Scientist: The target is a MucBP domain-containing protein from Bacilli.

Target sequence: KLPTNSKGTLTGQAQTVTYVYTKNPVKAADVTVNYVDEDGKAIPSVSPQTISGNVGDSYDTTTDVYKLAIDGYTLDERKLPTNSKGTLTGQAQTVTYVYTKNPVKAADVT

Starting minibinder: ESLIERIRRVNREAPVLAPVLDFLLAMVREEEAAGELSDAEIEAEIVEQLSAQVRILSRNLRRAIRKGEDDENAFRMVLRNIRNIRRFIRRLQQ

This is the structural model for those sequences.
Amino acid sequence: KLPTNSKGTLTGQAQTVTYVYTKNPVKAADVTVNYVDEDGKAIPSVSPQTISGNVGDSYDTTTDVYKLAIDGYTLDERKLPTNSKGTLTGQAQTVTYVYTKNPVKAADVT
Amino acid sequence: ESLIERIRRVNREAPVLAPVLDFLLAMVREEEAAGELSDAEIEAEIVEQLSAQVRILSRNLRRAIRKGEDDENAFRMVLRNIRNIRRFIRRLQQ
């Protein structure tokens, strides 16, 4: 435990005191990764994901685990989020990927 | 106990990410308003959609690993999400 004495007076000697502190990470607010269709509606069976970490950590949603390939849908490359990569902070952030539903062919008769 | 109350109770025991829970509750409210499915049918739909989500996440994770992506923190978080969803399904079906 470190001594504290804000009113002490020392005479005649300069000293260097080195204290070793354990760095305490600061938990960041989450980044939420959303998956929506062209109307902004949630895509069935694809709920949002969450990126957690400490303030100052980098995040990158352009990887396959976040920029999902979703059967029956095509990613709309014209509407890519501008914040797909960034830094975790004390403020919540949202990254949204927009998809267009692929045309459905008539089902095979079984 | 209503289906919404049951989902909230299961989530206290086997938590999923908040956006996942919000997605589930919205789906249940929409289905109840439509009035076409019983509670058992809505529960079956929940399990189907969560299972599909696990499959989509797992497939994309495997693809990321095959491509040599190396974001270990992201992999850990995605795996945790998958595990939590599987645990939720097990508890919901008990």

Colleague: All structures and effects on binding here are computed predictions, and nothing has been measured.

Scientist: The first step makes two replacements in the binder, P19H+R59N. P19, in helix 2, rests on the target's P48, and R59, in helix 3, forms a salt bridge with the target's D71. What happens?

Colleague: The modelled interface deteriorates, so the starting sequence remains the working design. H19 keeps the P48 contact and hydrogen-bonds to the target's T32, but N59 has no steady partner. Losing the charge pair is a plausible cause, though the two replacements can't be judged separately.

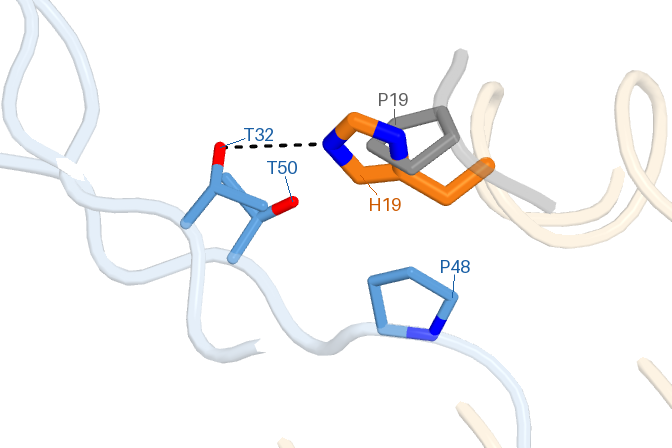
P19H beside the target's T32, P48 and T50, with the old side chain in gray, the new one in orange and target residues in blue. Here and below, any dashes link polar atoms that lie close in one sampled model; the discussion ignores those that don't recur across predictions.

Scientist: What about Q49M? The binder's Q49, in helix 3, lies against the target's S45 and hydrogen-bonds to its backbone.

Colleague: Predicted binding is about the same, and the replacement isn't kept. Methionine gives up the hydrogen bond and only grazes the target's P44 and S45. Nearby binder residues gain contacts with P44 and V46, which may compensate.

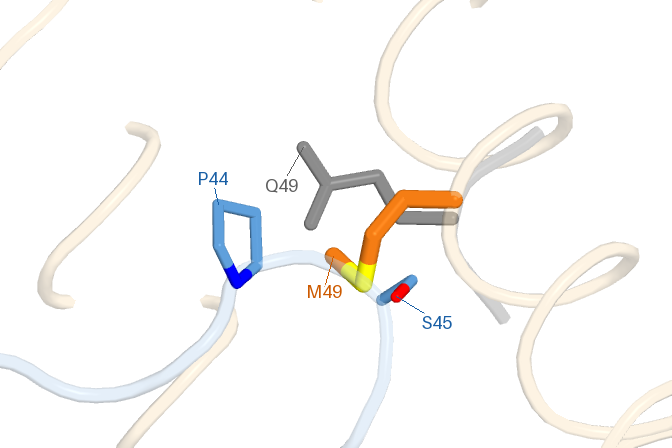
Q49M with the target's P44 and S45.

Scientist: Next is N60H, in helix 3. The asparagine sits against the target's L68 and hydrogen-bonds to the backbone of A69.

Colleague: That gives weaker predicted binding, so N60 stays. Histidine keeps both interactions and also reaches the target's D64, including its backbone. The contacts don't explain the decline, and they show that touching more of the target need not help.

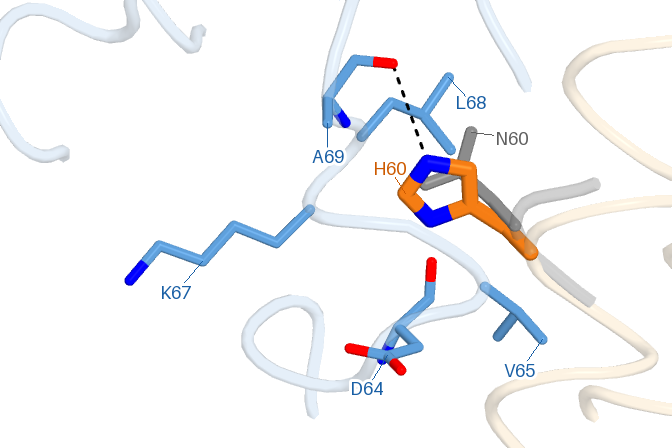
N60H near the target's D64, V65, L68 and A69.

Scientist: And N60F+R63I? Besides N60's hold on L68 and A69, this involves the binder's R63, which lies against the target's D64 in a salt bridge.

Colleague: The modelled interface deteriorates sharply, and the pair is dropped. The binder can't be placed reliably, so there are no new contacts to read. Neither new side chain can donate a hydrogen bond, so the polar links to this target loop are probably lost.

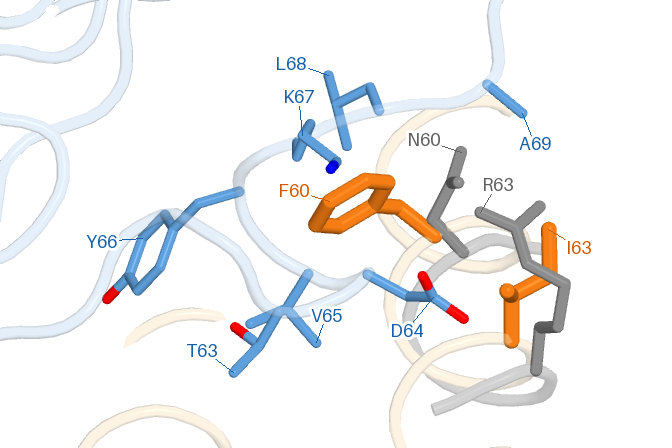
N60F+R63I laid onto the earlier design's pose, beside target residues T63 to A69.

Scientist: How does A52H+L57Y fare? In the binder's helix 3, A52 just brushes the target's S45, while L57 packs against the target's Q49 and L68.

Colleague: Predicted binding is much weaker, and neither is retained. H52 reaches the target's D71, and Y57 keeps L68 while bonding to the S47 backbone. However, the binder's Q49 loses its hydrogen bond to S45, and Q53 no longer packs against S47. The added bulk may push the helix out of position.

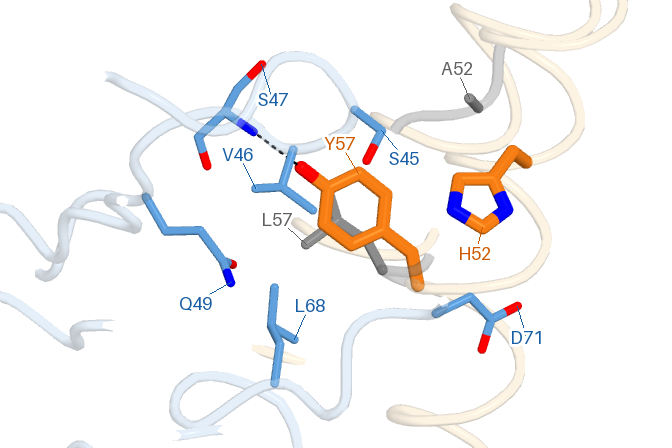
A52H+L57Y with the target's S45, S47, Q49, L68 and D71.

Scientist: Now consider E69Q+N73K. The binder's loop residue E69 touches the target's T63 and D64 and bonds to the D64 backbone, putting two negative charges close together. N73, in helix 4, hardly reaches the target's S52.

Colleague: The modelled interface improves, and this becomes the working design. Q69 keeps the glutamate's contacts without its charge, and K73 hydrogen-bonds to the S52 backbone. Reduced repulsion, the longer reach of lysine, or both could be responsible.

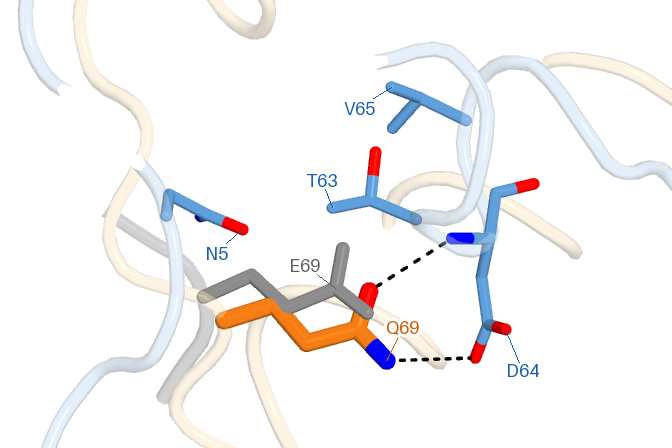
E69Q next to the target's T63, D64 and V65.

Scientist: On that background, what does F23W+Q49M do? The binder's F23, in helix 2, rests on the target's S47, and its Q49 hydrogen-bonds to S45.

Colleague: Predicted binding is stronger, so both join the working design. W23 spreads across the target's loop from P44 to S47 and hydrogen-bonds to the P44 backbone, while M49 settles against P44. Since Q49M alone was neutral earlier, tryptophan is the likelier contributor, offering a broad ring with a donor NH. The two may also cooperate.

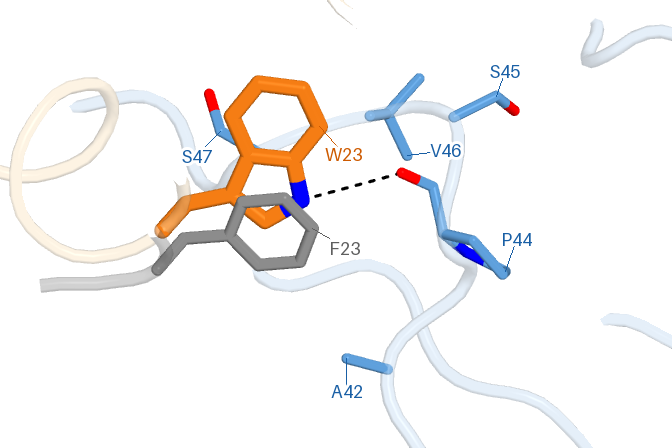
F23W with the target's A42 and P44 to S47.

Scientist: Take I56Y+N60W, both in helix 3. I56 now touches the target's V46, and N60 still holds L68 and A69.

Colleague: Predicted binding is far weaker, with no trustworthy placement of the binder, and the pair is discarded. Two large rings may not fit here. Every ring tried at position 60 accompanies a decline, although only histidine is tested alone.

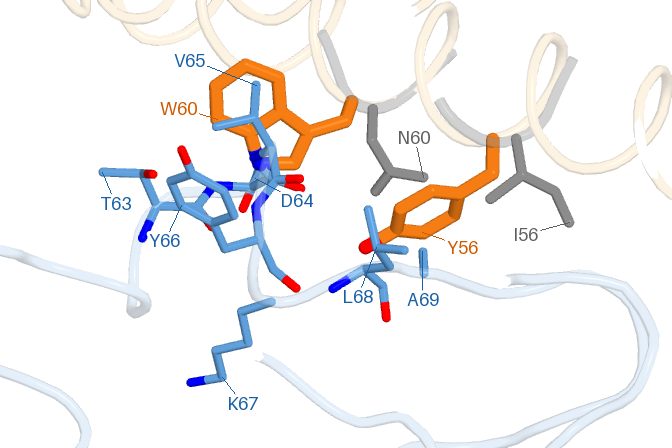
I56Y+N60W superimposed on the earlier design's pose, near target residues T63 to A69.

Scientist: What about N84P? That asparagine is in the binder's helix 4 and has no lasting contact with the target.

Colleague: The modelled interface deteriorates, so N84 remains. Proline doesn't contact the target either. It lacks the backbone NH that a helix needs, so it probably distorts helix 4, which carries interface residues farther along its length.

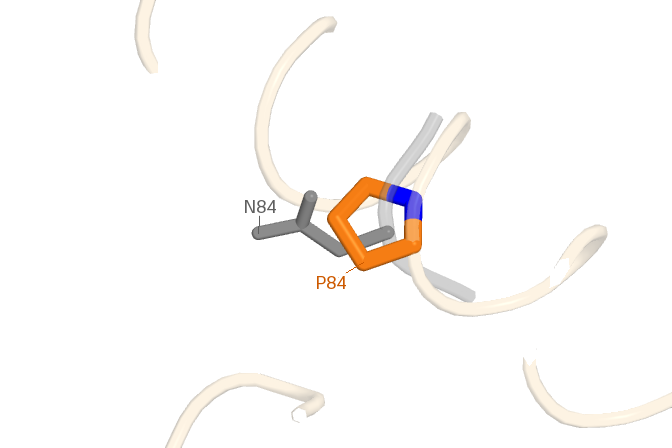
N84P, with no target residue close enough to be drawn.

Scientist: The next step is R59H+Q69N. The binder's R59 pairs with the target's D71, and Q69 touches T63 and D64, bonding to the D64 backbone.

Colleague: There is a large drop in predicted binding, and the working design stands. H59 finds no steady partner, and N69 retains only T63. The binder's Q53 and I56 also lose the target's V46. Both new side chains are shorter, and histidine is mostly uncharged, so two polar anchors probably fail together.

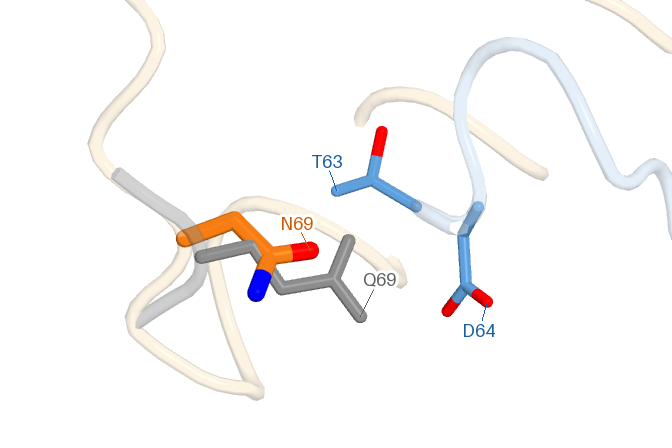
Q69N beside the target's T63 and D64.

Scientist: R59K+K73R keeps both charges positive. R59 has its salt bridge to the target's D71, and K73 its bond to the target's S52 backbone. Does the exchange matter?

Colleague: Yes, predicted binding is weaker, and it isn't adopted. K59 still pairs with D71, but R73 scarcely meets S52, and the binder's W23 loses its bond to P44. Shape and reach seem to matter as well as charge, though either position could be responsible.

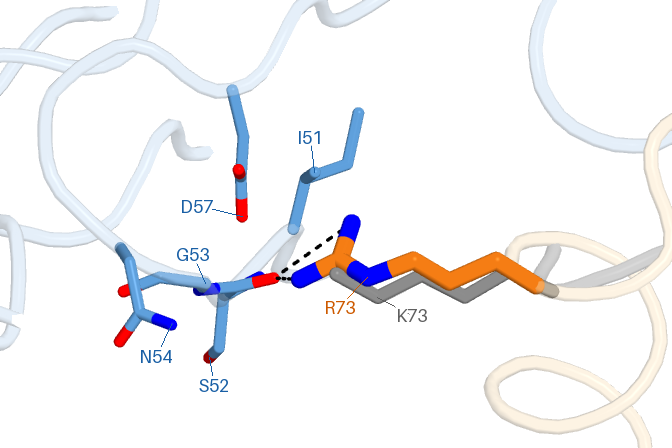
K73R near the target's I51, S52, G53, N54 and D57.

Scientist: And Q53S, in helix 3? The glutamine lies against the target's V46 and S47, hydrogen-bonding to both the side chain and backbone of S47.

Colleague: The modelled interface improves, and S53 enters the working design. Serine keeps the S47 bonds and V46 contact, and its own backbone now bonds to that of the target's S45. W23 loses its P44 hydrogen bond, but the binder's L17, P19 and V20 gain contacts with T50, T32 and S47, respectively. A smaller polar residue probably lets the two proteins sit closer.

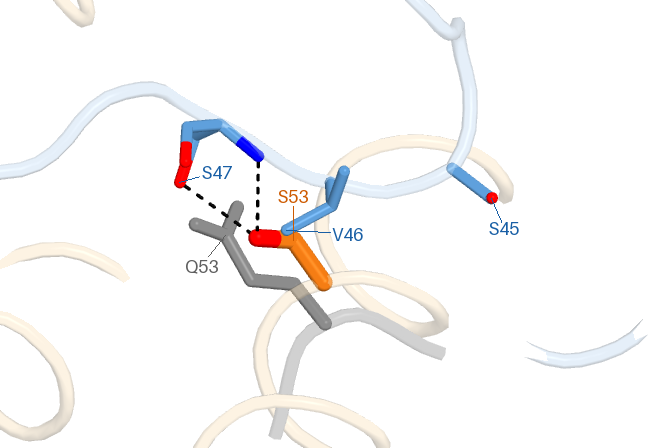
Q53S with the target's S45, V46 and S47.

Scientist: What does P19M do by itself? The binder's proline now rests on the target's T32 and P48.

Colleague: It makes predicted binding weaker, so proline stays. Methionine touches the same residues, but the neighbouring V20 loses the target's P48. Proline's rigidity may help position this end of helix 2, which would also fit the earlier result with P19H+R59N.

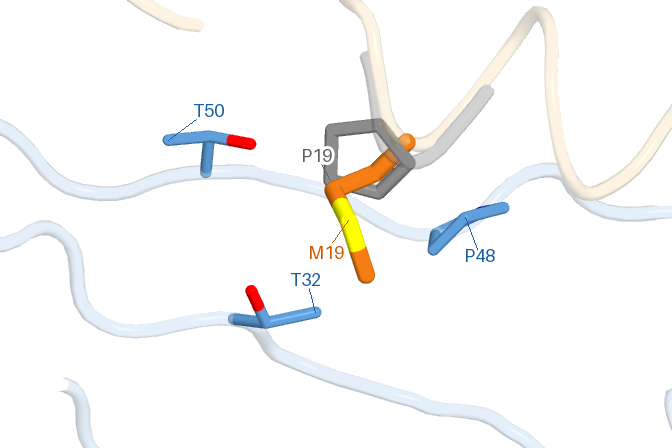
P19M beside the target's T32, P48 and T50.

Scientist: How about A74I, in helix 4, where alanine sits against the target's Y66?

Colleague: The modelled interface is essentially unchanged, and A74 is retained. Isoleucine also meets Y66, and the binder's Q69 gains a hydrogen bond to D64. Meanwhile V20, I56 and K67 lose packing against the target's P48, I70 and D64. The extra bulk seems merely to redistribute contacts.

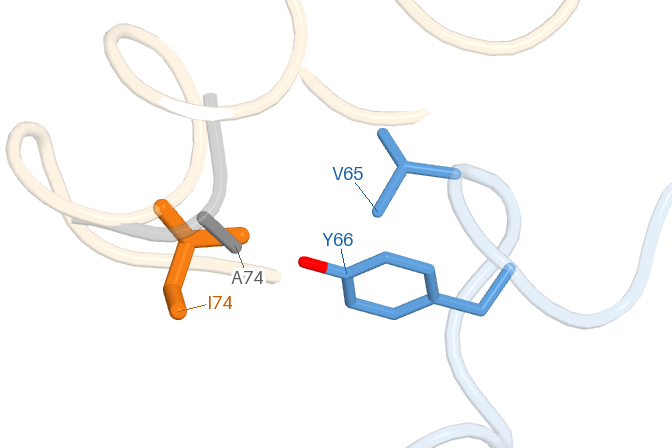
A74I with the target's V65 and Y66.

Scientist: Next comes L61I+V78D. The binder's L61, in helix 3, touches the target's V65, and V78, in helix 4, touches V65 and Y66.

Colleague: Predicted binding becomes much weaker, and both are left behind. I61 still meets V65, but D78 makes only glancing contact with the target's Q49 and V65. The binder's L17 and V20 lose contacts too. Placing a charge against a hydrophobic patch is the likeliest problem, although isoleucine may contribute.

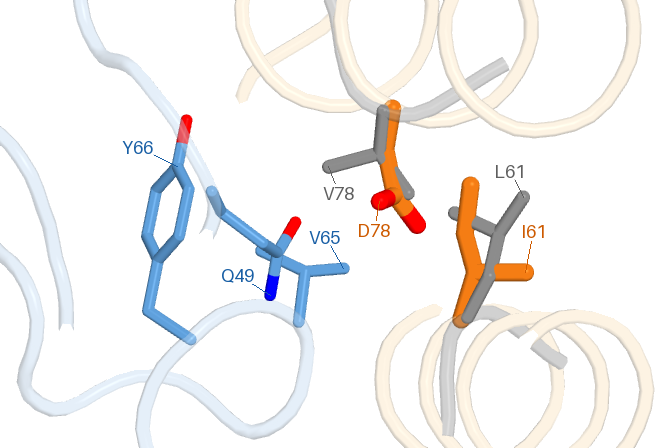
L61I+V78D near the target's Q49, V65 and Y66.

Scientist: Returning to the binder's A74, against the target's Y66, what does A74V give?

Colleague: Predicted binding hardly moves, so alanine stays. Valine keeps Y66 and brings the same gain and losses as isoleucine, while the binder's D70 also bonds to the target's T63. This position appears to tolerate larger aliphatic side chains without benefiting from them.

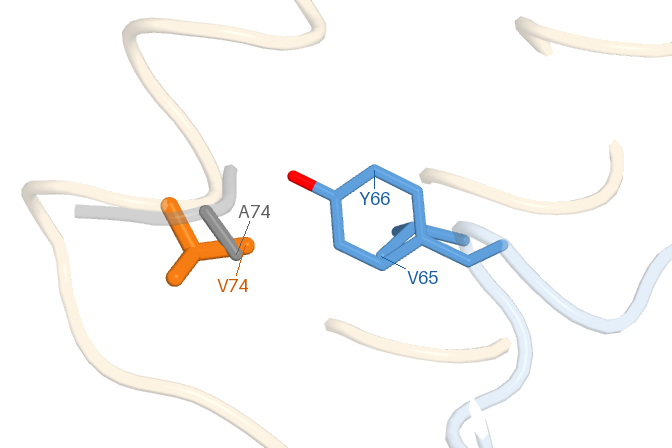
A74V with the target's V65 and Y66.

Scientist: Q69E restores the binder's original glutamate. Q69 touches the target's T63 and D64 and bonds to the D64 backbone. What follows?

Colleague: The modelled interface holds about level, and the working design keeps Q69. Glutamate preserves the T63 contact and backbone bond despite the neighbouring negative charge. Repulsion apparently costs little here. That points to K73 as the main source of the earlier gain, though the design has changed since then.

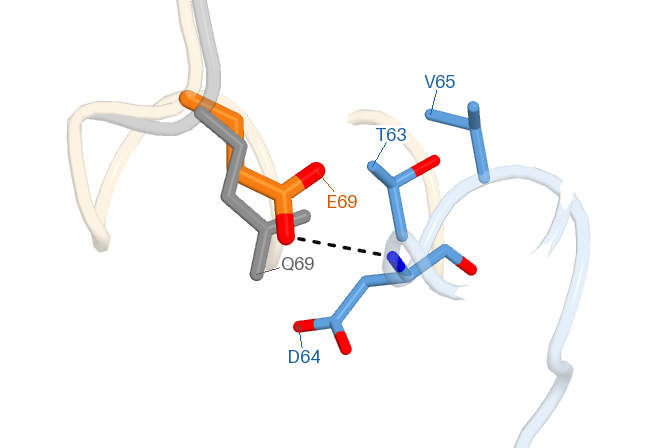
Q69E beside the target's T63, D64 and V65.

Scientist: What about A52L+A64L, in helix 3? A52 now rests on the target's S45, and A64 only skims the target's D64 and V65.

Colleague: The modelled interface deteriorates badly, so both alanines remain. L52 touches S45 and L64 touches V65, but the binder's Q69 loses its packing on T63 and D64, and F75 loses V65. The leucines may act as wedges, with L64 well placed to displace its neighbours, but neither is tested alone.

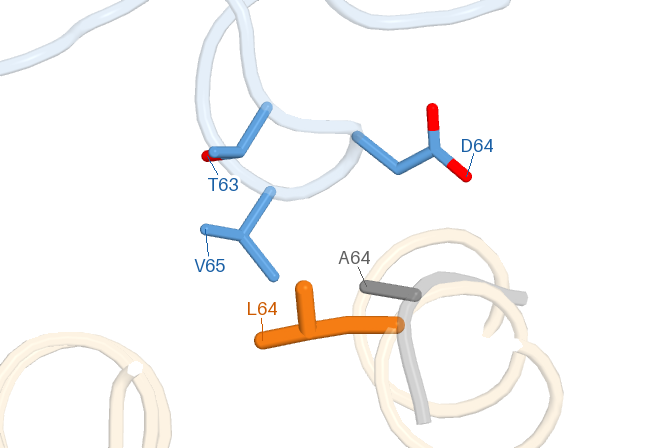
A64L with the target's T63, D64 and V65.

Scientist: And L17D+A52G? The binder's loop residue L17 lies against the target's T50, and A52 against S45.

Colleague: Predicted binding is roughly unchanged, and the pair isn't carried forward. D17 stays on T50 and adds a hydrogen bond, while G52 nearly loses S45 and the binder's V20 loses P48. Threonine can partner both polar and nonpolar groups, which may explain the tolerance, though opposing effects could also cancel.

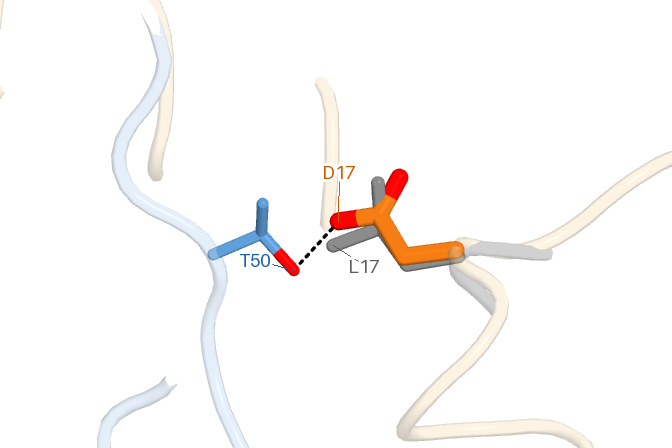
L17D next to the target's T50.

Scientist: Which design comes out best overall?

Colleague: The one carrying F23W+Q49M+Q53S+E69Q+N73K. Its predicted binding is far stronger than the starting design's, and its interface is modelled with confidence. In this complex, W23 hydrogen-bonds to the backbone of the target's I43, and K73 forms a salt bridge with the target's D57.

Final sequence: ESLIERIRRVNREAPVLAPVLDWLLAMVREEEAAGELSDAEIEAEIVEMLSASVRILSRNLRRAIRKGQDDEKAFRMVLRNIRNIRRFIRRLQQ

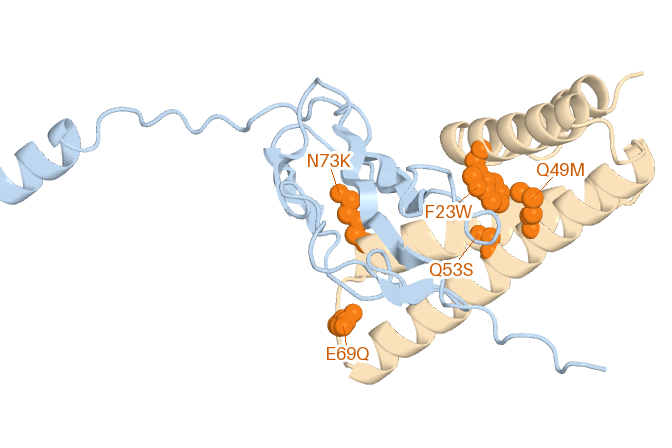
The whole final complex, with the target in pale blue, the binder in pale orange and side chains that differ from the start as orange spheres.

Scientist: So what does this target want from a binder?

Colleague: Along the target's loop from I43 to P48, the predictions favor broad coverage and a close approach. That means tryptophan at binder position 23, a small hydrogen-bonding serine at 53 and proline at 19. The target's V65, Y66 and L68 suit hydrophobic partners, supplied by the binder's L57, L61, A74, F75 and V78.

Around those patches, they favor polar side chains with the right reach. The binder's R59 pairs with the target's D71, R63 and K67 with D64, and K73 with D57, while a compact N60 bonds to the A69 backbone. Binder positions 17, 49 and 74 look more forgiving, and 69 accepts glutamine or glutamate.

The predictions argue against rings at binder position 60 and proline within helix 4. From combined replacements, and so less certainly, they also argue against bulk at 52, 56, 57 or 64, a charge at 78, and giving up the arginines at 59 and 63.